The binding site on the bacterial S23 ribosomal protein poses a mixed chemical problem. Aromatic and aliphatic side chains lie among charged ones, on both helices and loops, so a partner must cover nonpolar surface while accommodating the polar groups around it. The partner here is a 70-residue minibinder. All structures and changes in binding are computed, not measured in the lab.

Target sequence: MSYKKLEIWTLARELSIKVHKMTMTELPAFELYEEGSQIRRSSKSTRSLIVEGYGRREYKQDFIRFLINALASNDESIDHLETLWETQSLKSRKSYDELLQLANHLGMKLNRFIEVVKVKHNQLKEPEQEYFTNIPAIQDQGSSIDQGSSIPDQVSNNKNRESKEYKSEI

Starting binder: MSRSLNIAELDSDEATAFAWALQDQFGIDENLSIDAILSQLRSAIREHFPGVSDDDIERFLSKYRDFLED

Computed backbone of the complex, before any changes:
């Protein structure tokens, strides 16, 4: 059993290697010590934070904390990559698109992984139950029909707090 | 918005993450054999989530077995 079997690690490893190569071969020389240095640091941090989180996996809150930090470092890499594109330091559309897609994919998987680690077992989705509804008389035999084939609504403590948008508050 | 977790729809990473959470929750010793770990996970899921189908449990356990095996 090893962290190397986690896809989030495999993606972070791939991103770190491709970012490193991009910063050494596809940027103006000054970027080696500027934005290129920053994206190398953040992408390698994502990778190392996943490894450290794995090492602490038996302590759920520590595991989650390291995964959140890995996600934050991945977001930094995305911002650095966009900066390199927007300043024209990175001119290869192919490299930009490939790295952005990889970083976005990693971010989505990290988010989902964190969500699953946070779930308590009492929050598992239960199979839907169907009941027969009694048409005119009330019967203690439970001859009721209920067509609850919809996904049951779980009691949620934060349903409205989950919708957040950064586009504009006004 | 979060939805309830559907054990049958977990991918390989998610199944592994959830299995670790369950092992911690139910005190399942990680040093047991793979078969023993999966047997204890199966029993714990059946006991605490009786609405989850056996087919869904086995799909979940199969993904975790793939991670645990070499």
């Amino acid at each position: 059993m090893s962290y190397k079997k986690l896809e989030i690690w495999t993606l972070a490893r791939e991103l770190s290697i491709k970012v490193h190569k991009m910063t050494m071969t596809e940027l103006p020389a000054f970027e080696l010590y500027e934005e290129g240095s920053q994206i190398r640091r953040s992408s390698k941090s994502t990778r190392s934070l996943i490894v450290e989180g794995y090492g602490r996996r038996e302590y759920k809150q520590d595991f989650i904390r390291f995964l959140i930090n890995a996600l934050a470092s991945n977001d930094e890499s995305i911002d650095h990559l966009e900066t390199l594109w927007e300043t024209q330091s990175l001119k290869s559309r192919k490299s930009y698109d490939e790295l952005l897609q990889l970083a976005n994919h990693l971010g989505m998987k990290l988010n989902r992984f964190i969500e699953v680690v946070k779930v308590k077992h009492n929050q598992l989705k239960e199979p839907e139950q169907e009941y027969f509804t009694n048409i005119p008389a009330i019967q203690d035999q439970g001859s009721s029909i209920d067509q609850g084939s919809s996904i049951p609504d779980q009691v949620s403590n934060n349903k409205n707090r989950e919708s957040k948008e950064y586009k504009s508050e006004i | 918005m979060s939805r309830s977790l559907n054990i049958a729809e977990l991918d390989s990473d998610e199944a592994t993450a959830f299995a670790w959470a369950l092992q911690d929750q139910f005190g399942i010793d990680e040093n047991l054999s793979i078969d023993a770990i999966l047997s204890q996970l199966r029993s714990a899921i059946r006991e605490h989530f009786p609405g989850v189908s056996d087919d869904d449990i086995e799909r979940f356990l199969s993904k975790y077995r793939d991670f645990l095996e070499d």

Mutations are always in the binder, and each step is made on, and compared with, the best design so far.

## Step 1: positions 14 and 66

E14->F with D66->E comes out far behind in the prediction. In the starting binder, E14 forms a salt bridge with target R112 and rests on V116, while D66 hydrogen-bonds through its backbone to target K5. The variant has no reliable pose. A bulky ring may fit poorly at 14, but the two mutations cannot be separated.

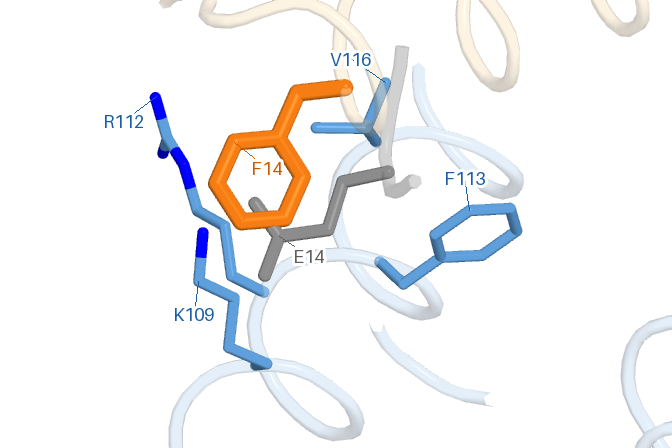
E14->F near target K109, R112, F113 and V116, with the old side chain gray, the new one orange and target residues blue. Throughout, dashed lines are the polar contacts of just the one model drawn; some don't hold up in repeat predictions, and the text doesn't count them.

## Step 2: position 24

D24->N comes out ahead in the prediction and is carried forward. The aspartate, in the first helix, only grazes target E58; in a shifted pose, asparagine hydrogen-bonds to that residue's backbone. Replacing a carboxylate with a neutral side chain probably suits this acidic neighbor.

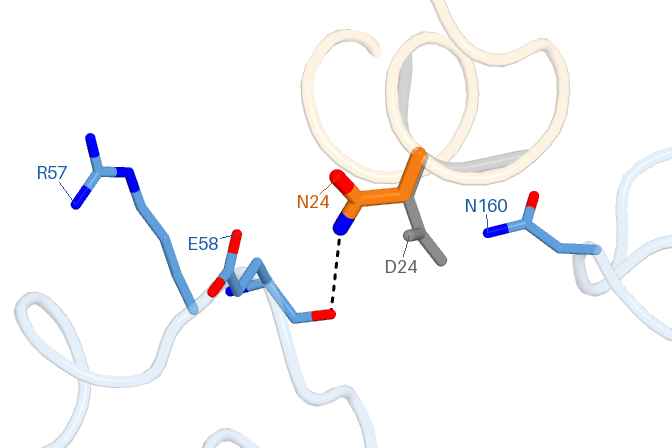
D24->N beside target R57 and E58, with the old binder laid onto the new pose.

## Step 3: positions 3, 18, 67 and 69

Together, R3->H, F18->Y, F67->Y and E69->L fall behind in the prediction. Position 3 stays peripheral, and Y18 trades target L124 for V119. Y67 gains a hydrogen bond to the backbone of target S2 but stops packing on L6, and L69 loses a backbone hydrogen bond to target K5. Binder L5 also loses its backbone pairing with target Q123 and K125. No single cause stands out.

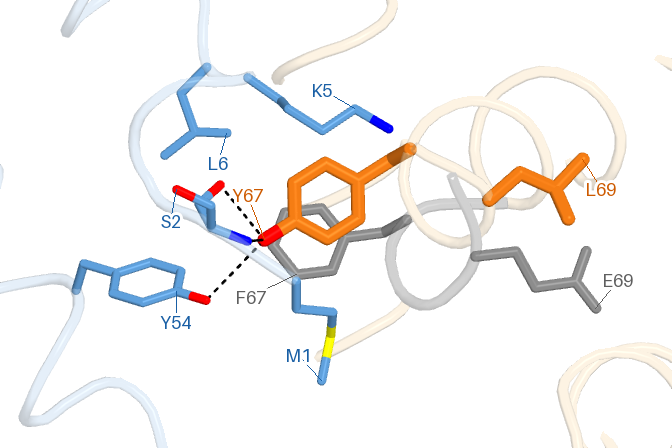
F67->Y and E69->L near target M1, S2, K5, L6 and Y54.

## Step 4: positions 25 and 67

The prediction puts Q25->M with F67->L behind. Methionine gives up the glutamine's hydrogen bond to target H121. F67, in the third helix, covers target M1, K5 and L6, whereas the smaller leucine only brushes M1. Either loss could matter.

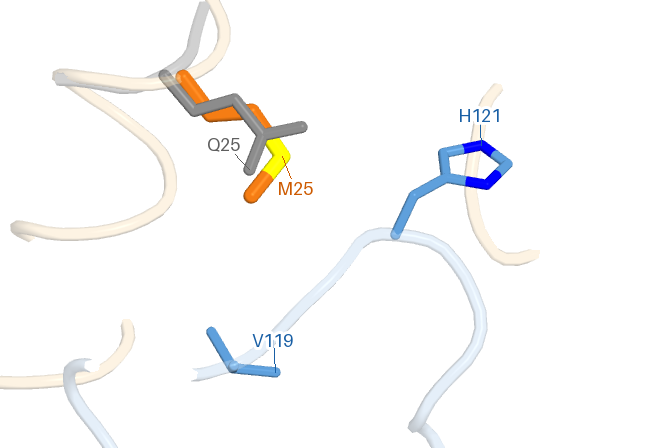
Q25->M near target V119 and H121, with the old binder laid onto the new pose.

## Step 5: position 22

L22->S comes out level in the prediction and is not kept. Serine turns a glancing contact with target H121 into a hydrogen bond, but the pose shifts and binder L5 loses its contacts with target Q123, L124 and K125. These changes may cancel.

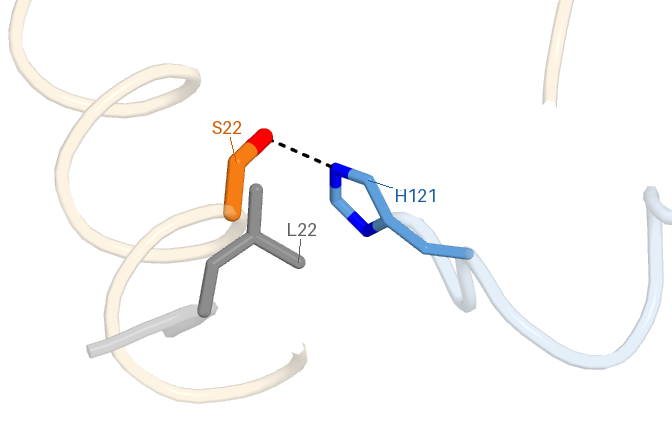
L22->S beside target H121.

## Step 6: positions 5, 17, 51 and 67

L5->E, A17->L, G51->L and F67->W leave the design far behind in the prediction, without a dependable pose. The set puts a charge where binder L5 meets target V116, V119 and L124, and enlarges the residues facing target F113 and the N-terminus. Either might disrupt packing. G51 has no steady contact to lose.

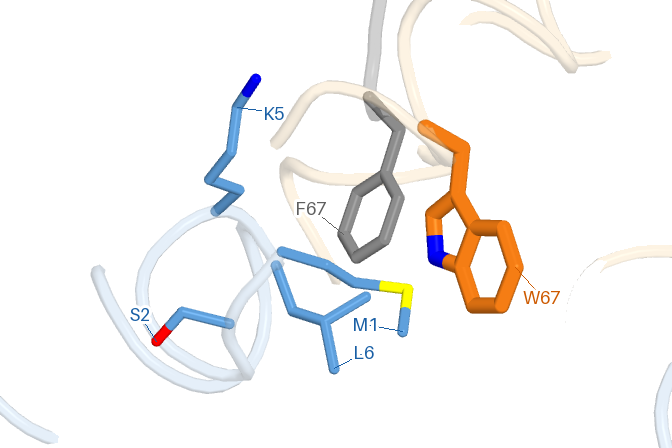
F67->W near target M1, S2, K5 and L6, with the variant laid onto the earlier pose.

## Step 7: positions 5, 14, 17 and 67

With L5->I, E14->S, A17->M and F67->A, the design lands far behind in the prediction, and no pose is convincing. As in step 6, the small residue against target F113 grows and binder F67 is replaced. Crowding at 17 and loss of the ring at 67 are plausible causes, though neither is isolated.

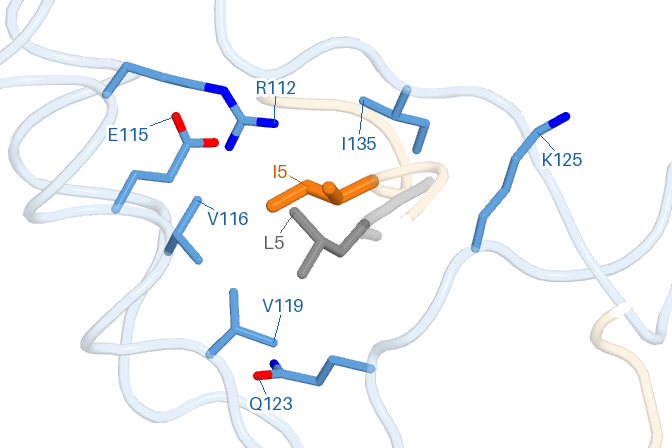
L5->I near target V116, V119, Q123 and K125, with the variant laid onto the earlier pose.

## Step 8: positions 4 and 66

S4->E with D66->K comes out behind in the prediction. Binder S4 packs on target K125 and D66 hydrogen-bonds to target K5, but neither replacement holds a steady contact. A positive charge at 66 may be unwelcome near that lysine, although the shifted pose also costs binder N24 its hydrogen bond.

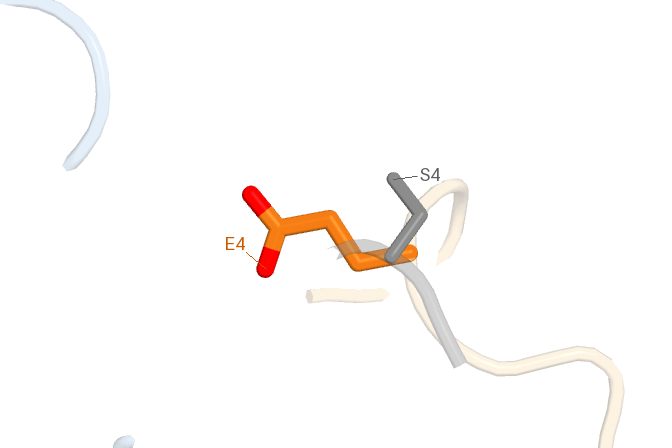
S4->E, with the old binder laid onto the new pose and no target residue close enough to draw.

## Step 9: position 3

R3->K makes essentially no difference in the prediction and is set aside. Arginine skims target V119 and Q123, and lysine only Q123, so this loop position appears to contribute little.

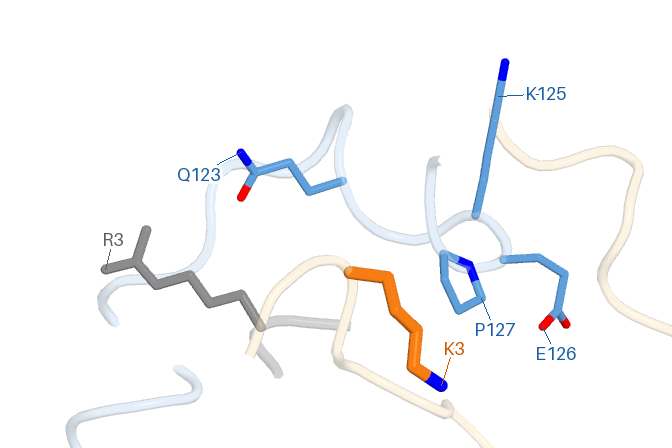
R3->K near target Q123 and K125, with the old binder laid onto the new pose.

## Step 10: positions 24, 67, 68 and 69

The combination N24->H, F67->H, L68->Y and E69->Q finishes far behind in the prediction. H24 packs on target E58 without the earlier hydrogen bond. H67 retains target K5 and L6 but leaves M1, which Y68 now covers, and Q69 loses the backbone hydrogen bond to K5. These modest changes do not explain so large a drop.

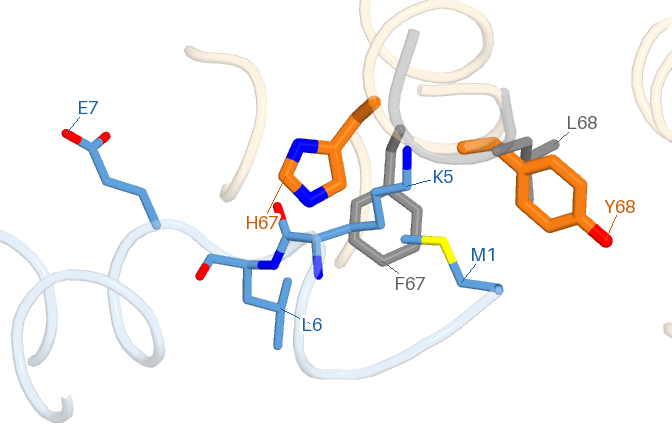
F67->H and L68->Y near target M1, K5, L6 and E7, with the old binder laid onto the new pose.

## Step 11: positions 3, 30, 49 and 70

R3->A, E30->D, F49->E and D70->G come out behind in the prediction. Position 3 has little to lose, but the shorter D30 no longer forms a salt bridge with target R57, and E49 abandons the ring's packing on target H121, N122 and L124. G70 exchanges a salt bridge with target K5 for a backbone hydrogen bond. The cost may be shared.

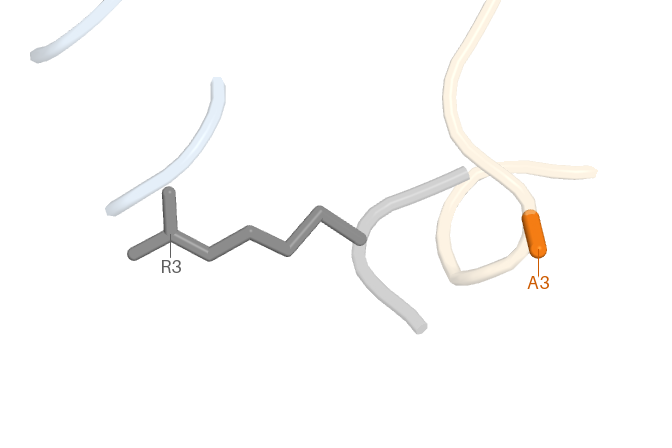
R3->A, with the old binder laid onto the new pose and no target residue close enough to draw.

## Step 12: positions 4 and 20

S4->T with W20->E drops far behind in the prediction and yields no trustworthy pose. Binder W20 lies against target L6, Y54, R57 and F63. Putting a carboxylate in this largely nonpolar patch seems a likelier cause than adding a methyl group beside target K125.

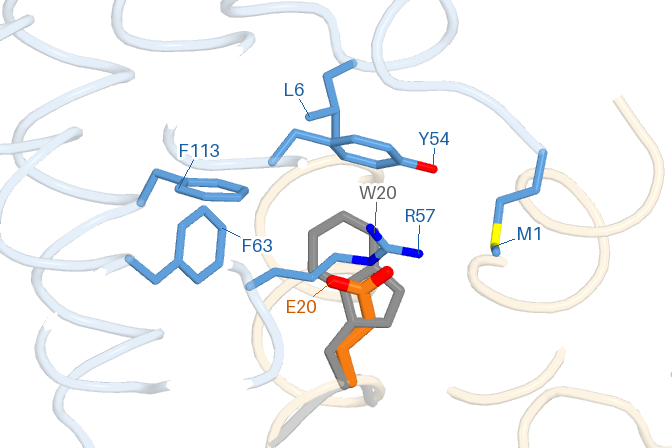
W20->E among target L6, Y54, R57, F63 and F113, with the variant laid onto the earlier pose.

## Step 13: positions 24 and 49

N24->Y with F49->Y moves ahead in the prediction, and both are kept. Y24 replaces the hydrogen bond to target E58 with packing on R57 and E58. Y49 still packs on target H121 and L124, leaves N122, and adds a hydrogen bond to the H121 backbone. Tyrosine's ring and hydroxyl may suit these partly polar surfaces, but the credit cannot be divided.

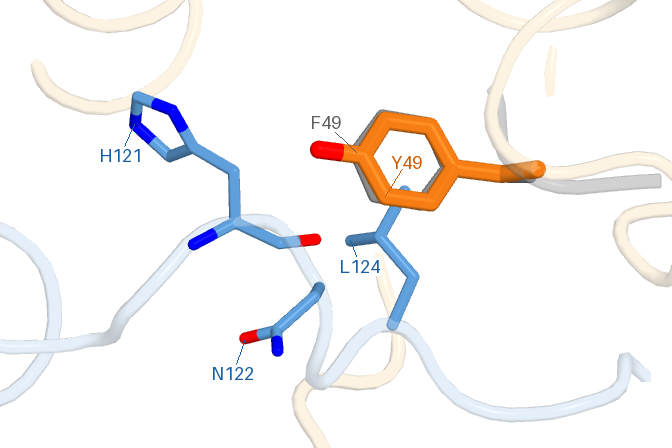
F49->Y near target H121, N122 and L124, with the old binder laid onto the new pose.

## Step 14: position 14

On its own, E14->S comes out even in the prediction and is not retained. Serine keeps contact with target V116 but loses the salt bridge to R112. That bridge therefore seems dispensable, and its loss alone is unlikely to explain steps 1 and 7.

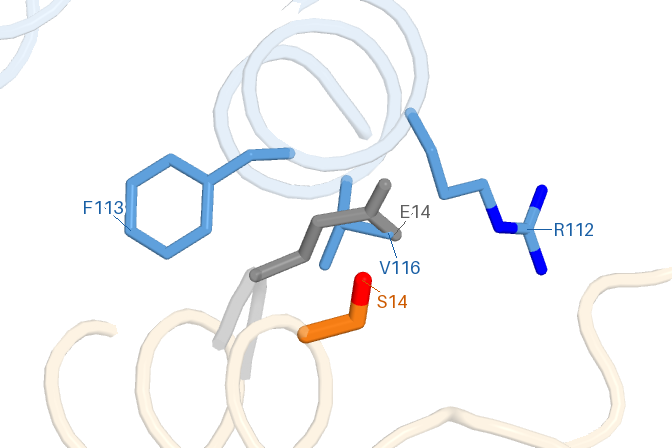
E14->S near target R112, F113 and V116.

## Step 15: position 22

L22->D slips behind in the prediction. The leucine has no steady contact at this stage, while aspartate forms a salt bridge with target K120, and binder S4 loses target K125. The contacts do not clearly explain the result. Since serine was tolerated earlier, the charge or aspartate's poor helix propensity may be responsible.

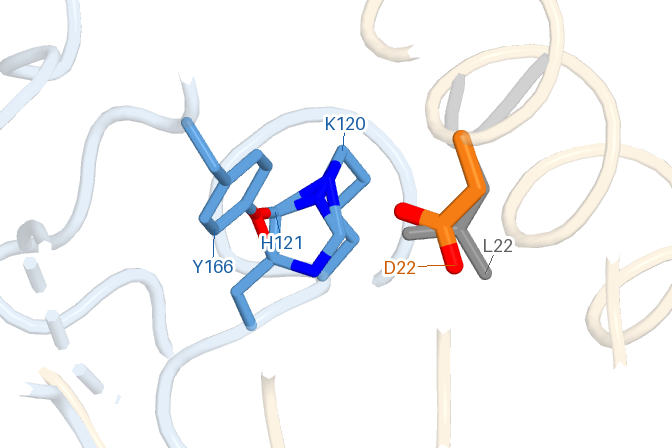
L22->D near target K120 and H121, with the old binder laid onto the new pose.

## Step 16: positions 5, 9, 25 and 48

L5->I, E9->A, Q25->E and H48->Y come out far ahead in the prediction, and all are carried forward. I5 packs on target V116 and V119, giving up L124 and the backbone pairing with Q123 and K125. A9 removes a negative charge near target E130. E25 hydrogen-bonds to the backbone of target H121 and N122, and Y48 packs on N122, where histidine had no steady contact.

In the shifted pose, binder A17 also meets target V116 and V117. Less repulsion and a closer fit to the target loop may both help, but no mutation is isolated.

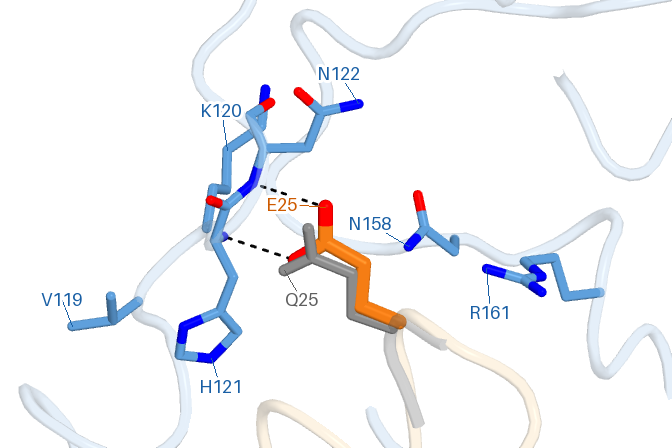
Q25->E near target K120, H121 and N122, with the old binder laid onto the new pose.

## Step 17: positions 3 and 20

The prediction shows a tie for R3->S with W20->F, and neither is kept. S3 gains a hydrogen bond to target E115, while binder E25 loses its bond to the H121 backbone. F20 retains target Y54, R57 and F63 but not F113, suggesting that a smaller aromatic ring can serve here.

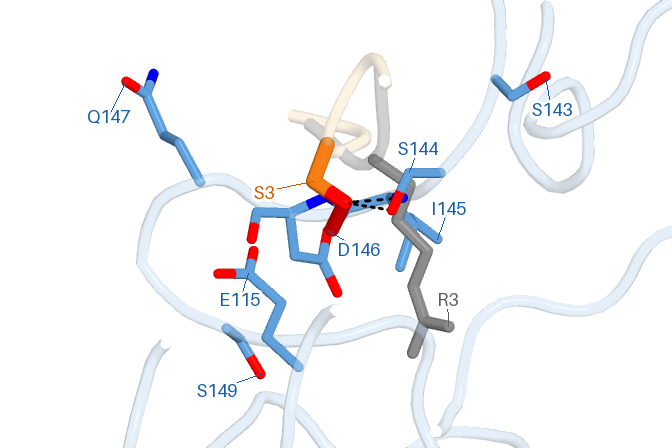
R3->S near target E115, with the old binder laid onto the new pose.

## What the target wants from a binder

The best design overall is that of step 16. It carries L5->I, E9->A, D24->Y, Q25->E, H48->Y and F49->Y, and comes out far ahead of the start in the prediction, with a confidently modelled interface.

Final binder: MSRSINIAALDSDEATAFAWALQYEFGIDENLSIDAILSQLRSAIREYYPGVSDDDIERFLSKYRDFLED

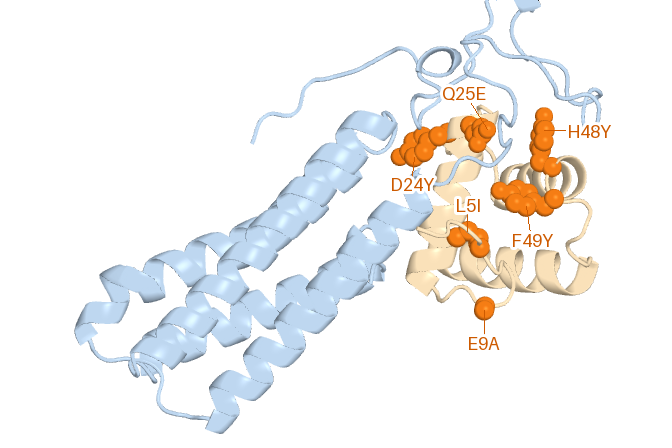
The final complex, with the target pale blue, the binder pale orange and side chains that differ from the start as orange spheres.

The predictions favor a nonpolar center: an aromatic ring at binder position 20 against target Y54, R57 and F63, a small A17 against target F113, V116 and V117, and an aliphatic residue at 5. Binder F67 covers the target's N-terminus, and every variant replacing it falls behind, though always alongside other mutations.

At the edges, they favor a neutral residue at 24, where tyrosine ultimately packs on target R57, K60 and V117. Around target H121 and N122, they favor a hydrogen-bond acceptor at 25 and tyrosines at 48 and 49. Binder D11, E30 and D70 pair with target K109, R57 and K5, and D13 bonds to the backbone of target E7 and I8, though none is tested alone. Position 3 appears permissive, and 14 accepts serine.

The predictions disfavor aspartate at 22 and 24 and, less certainly, bulk at 17 and acids at 5, 9, 20 and 49. An extra salt bridge or hydrogen bond does not by itself ensure better predicted binding.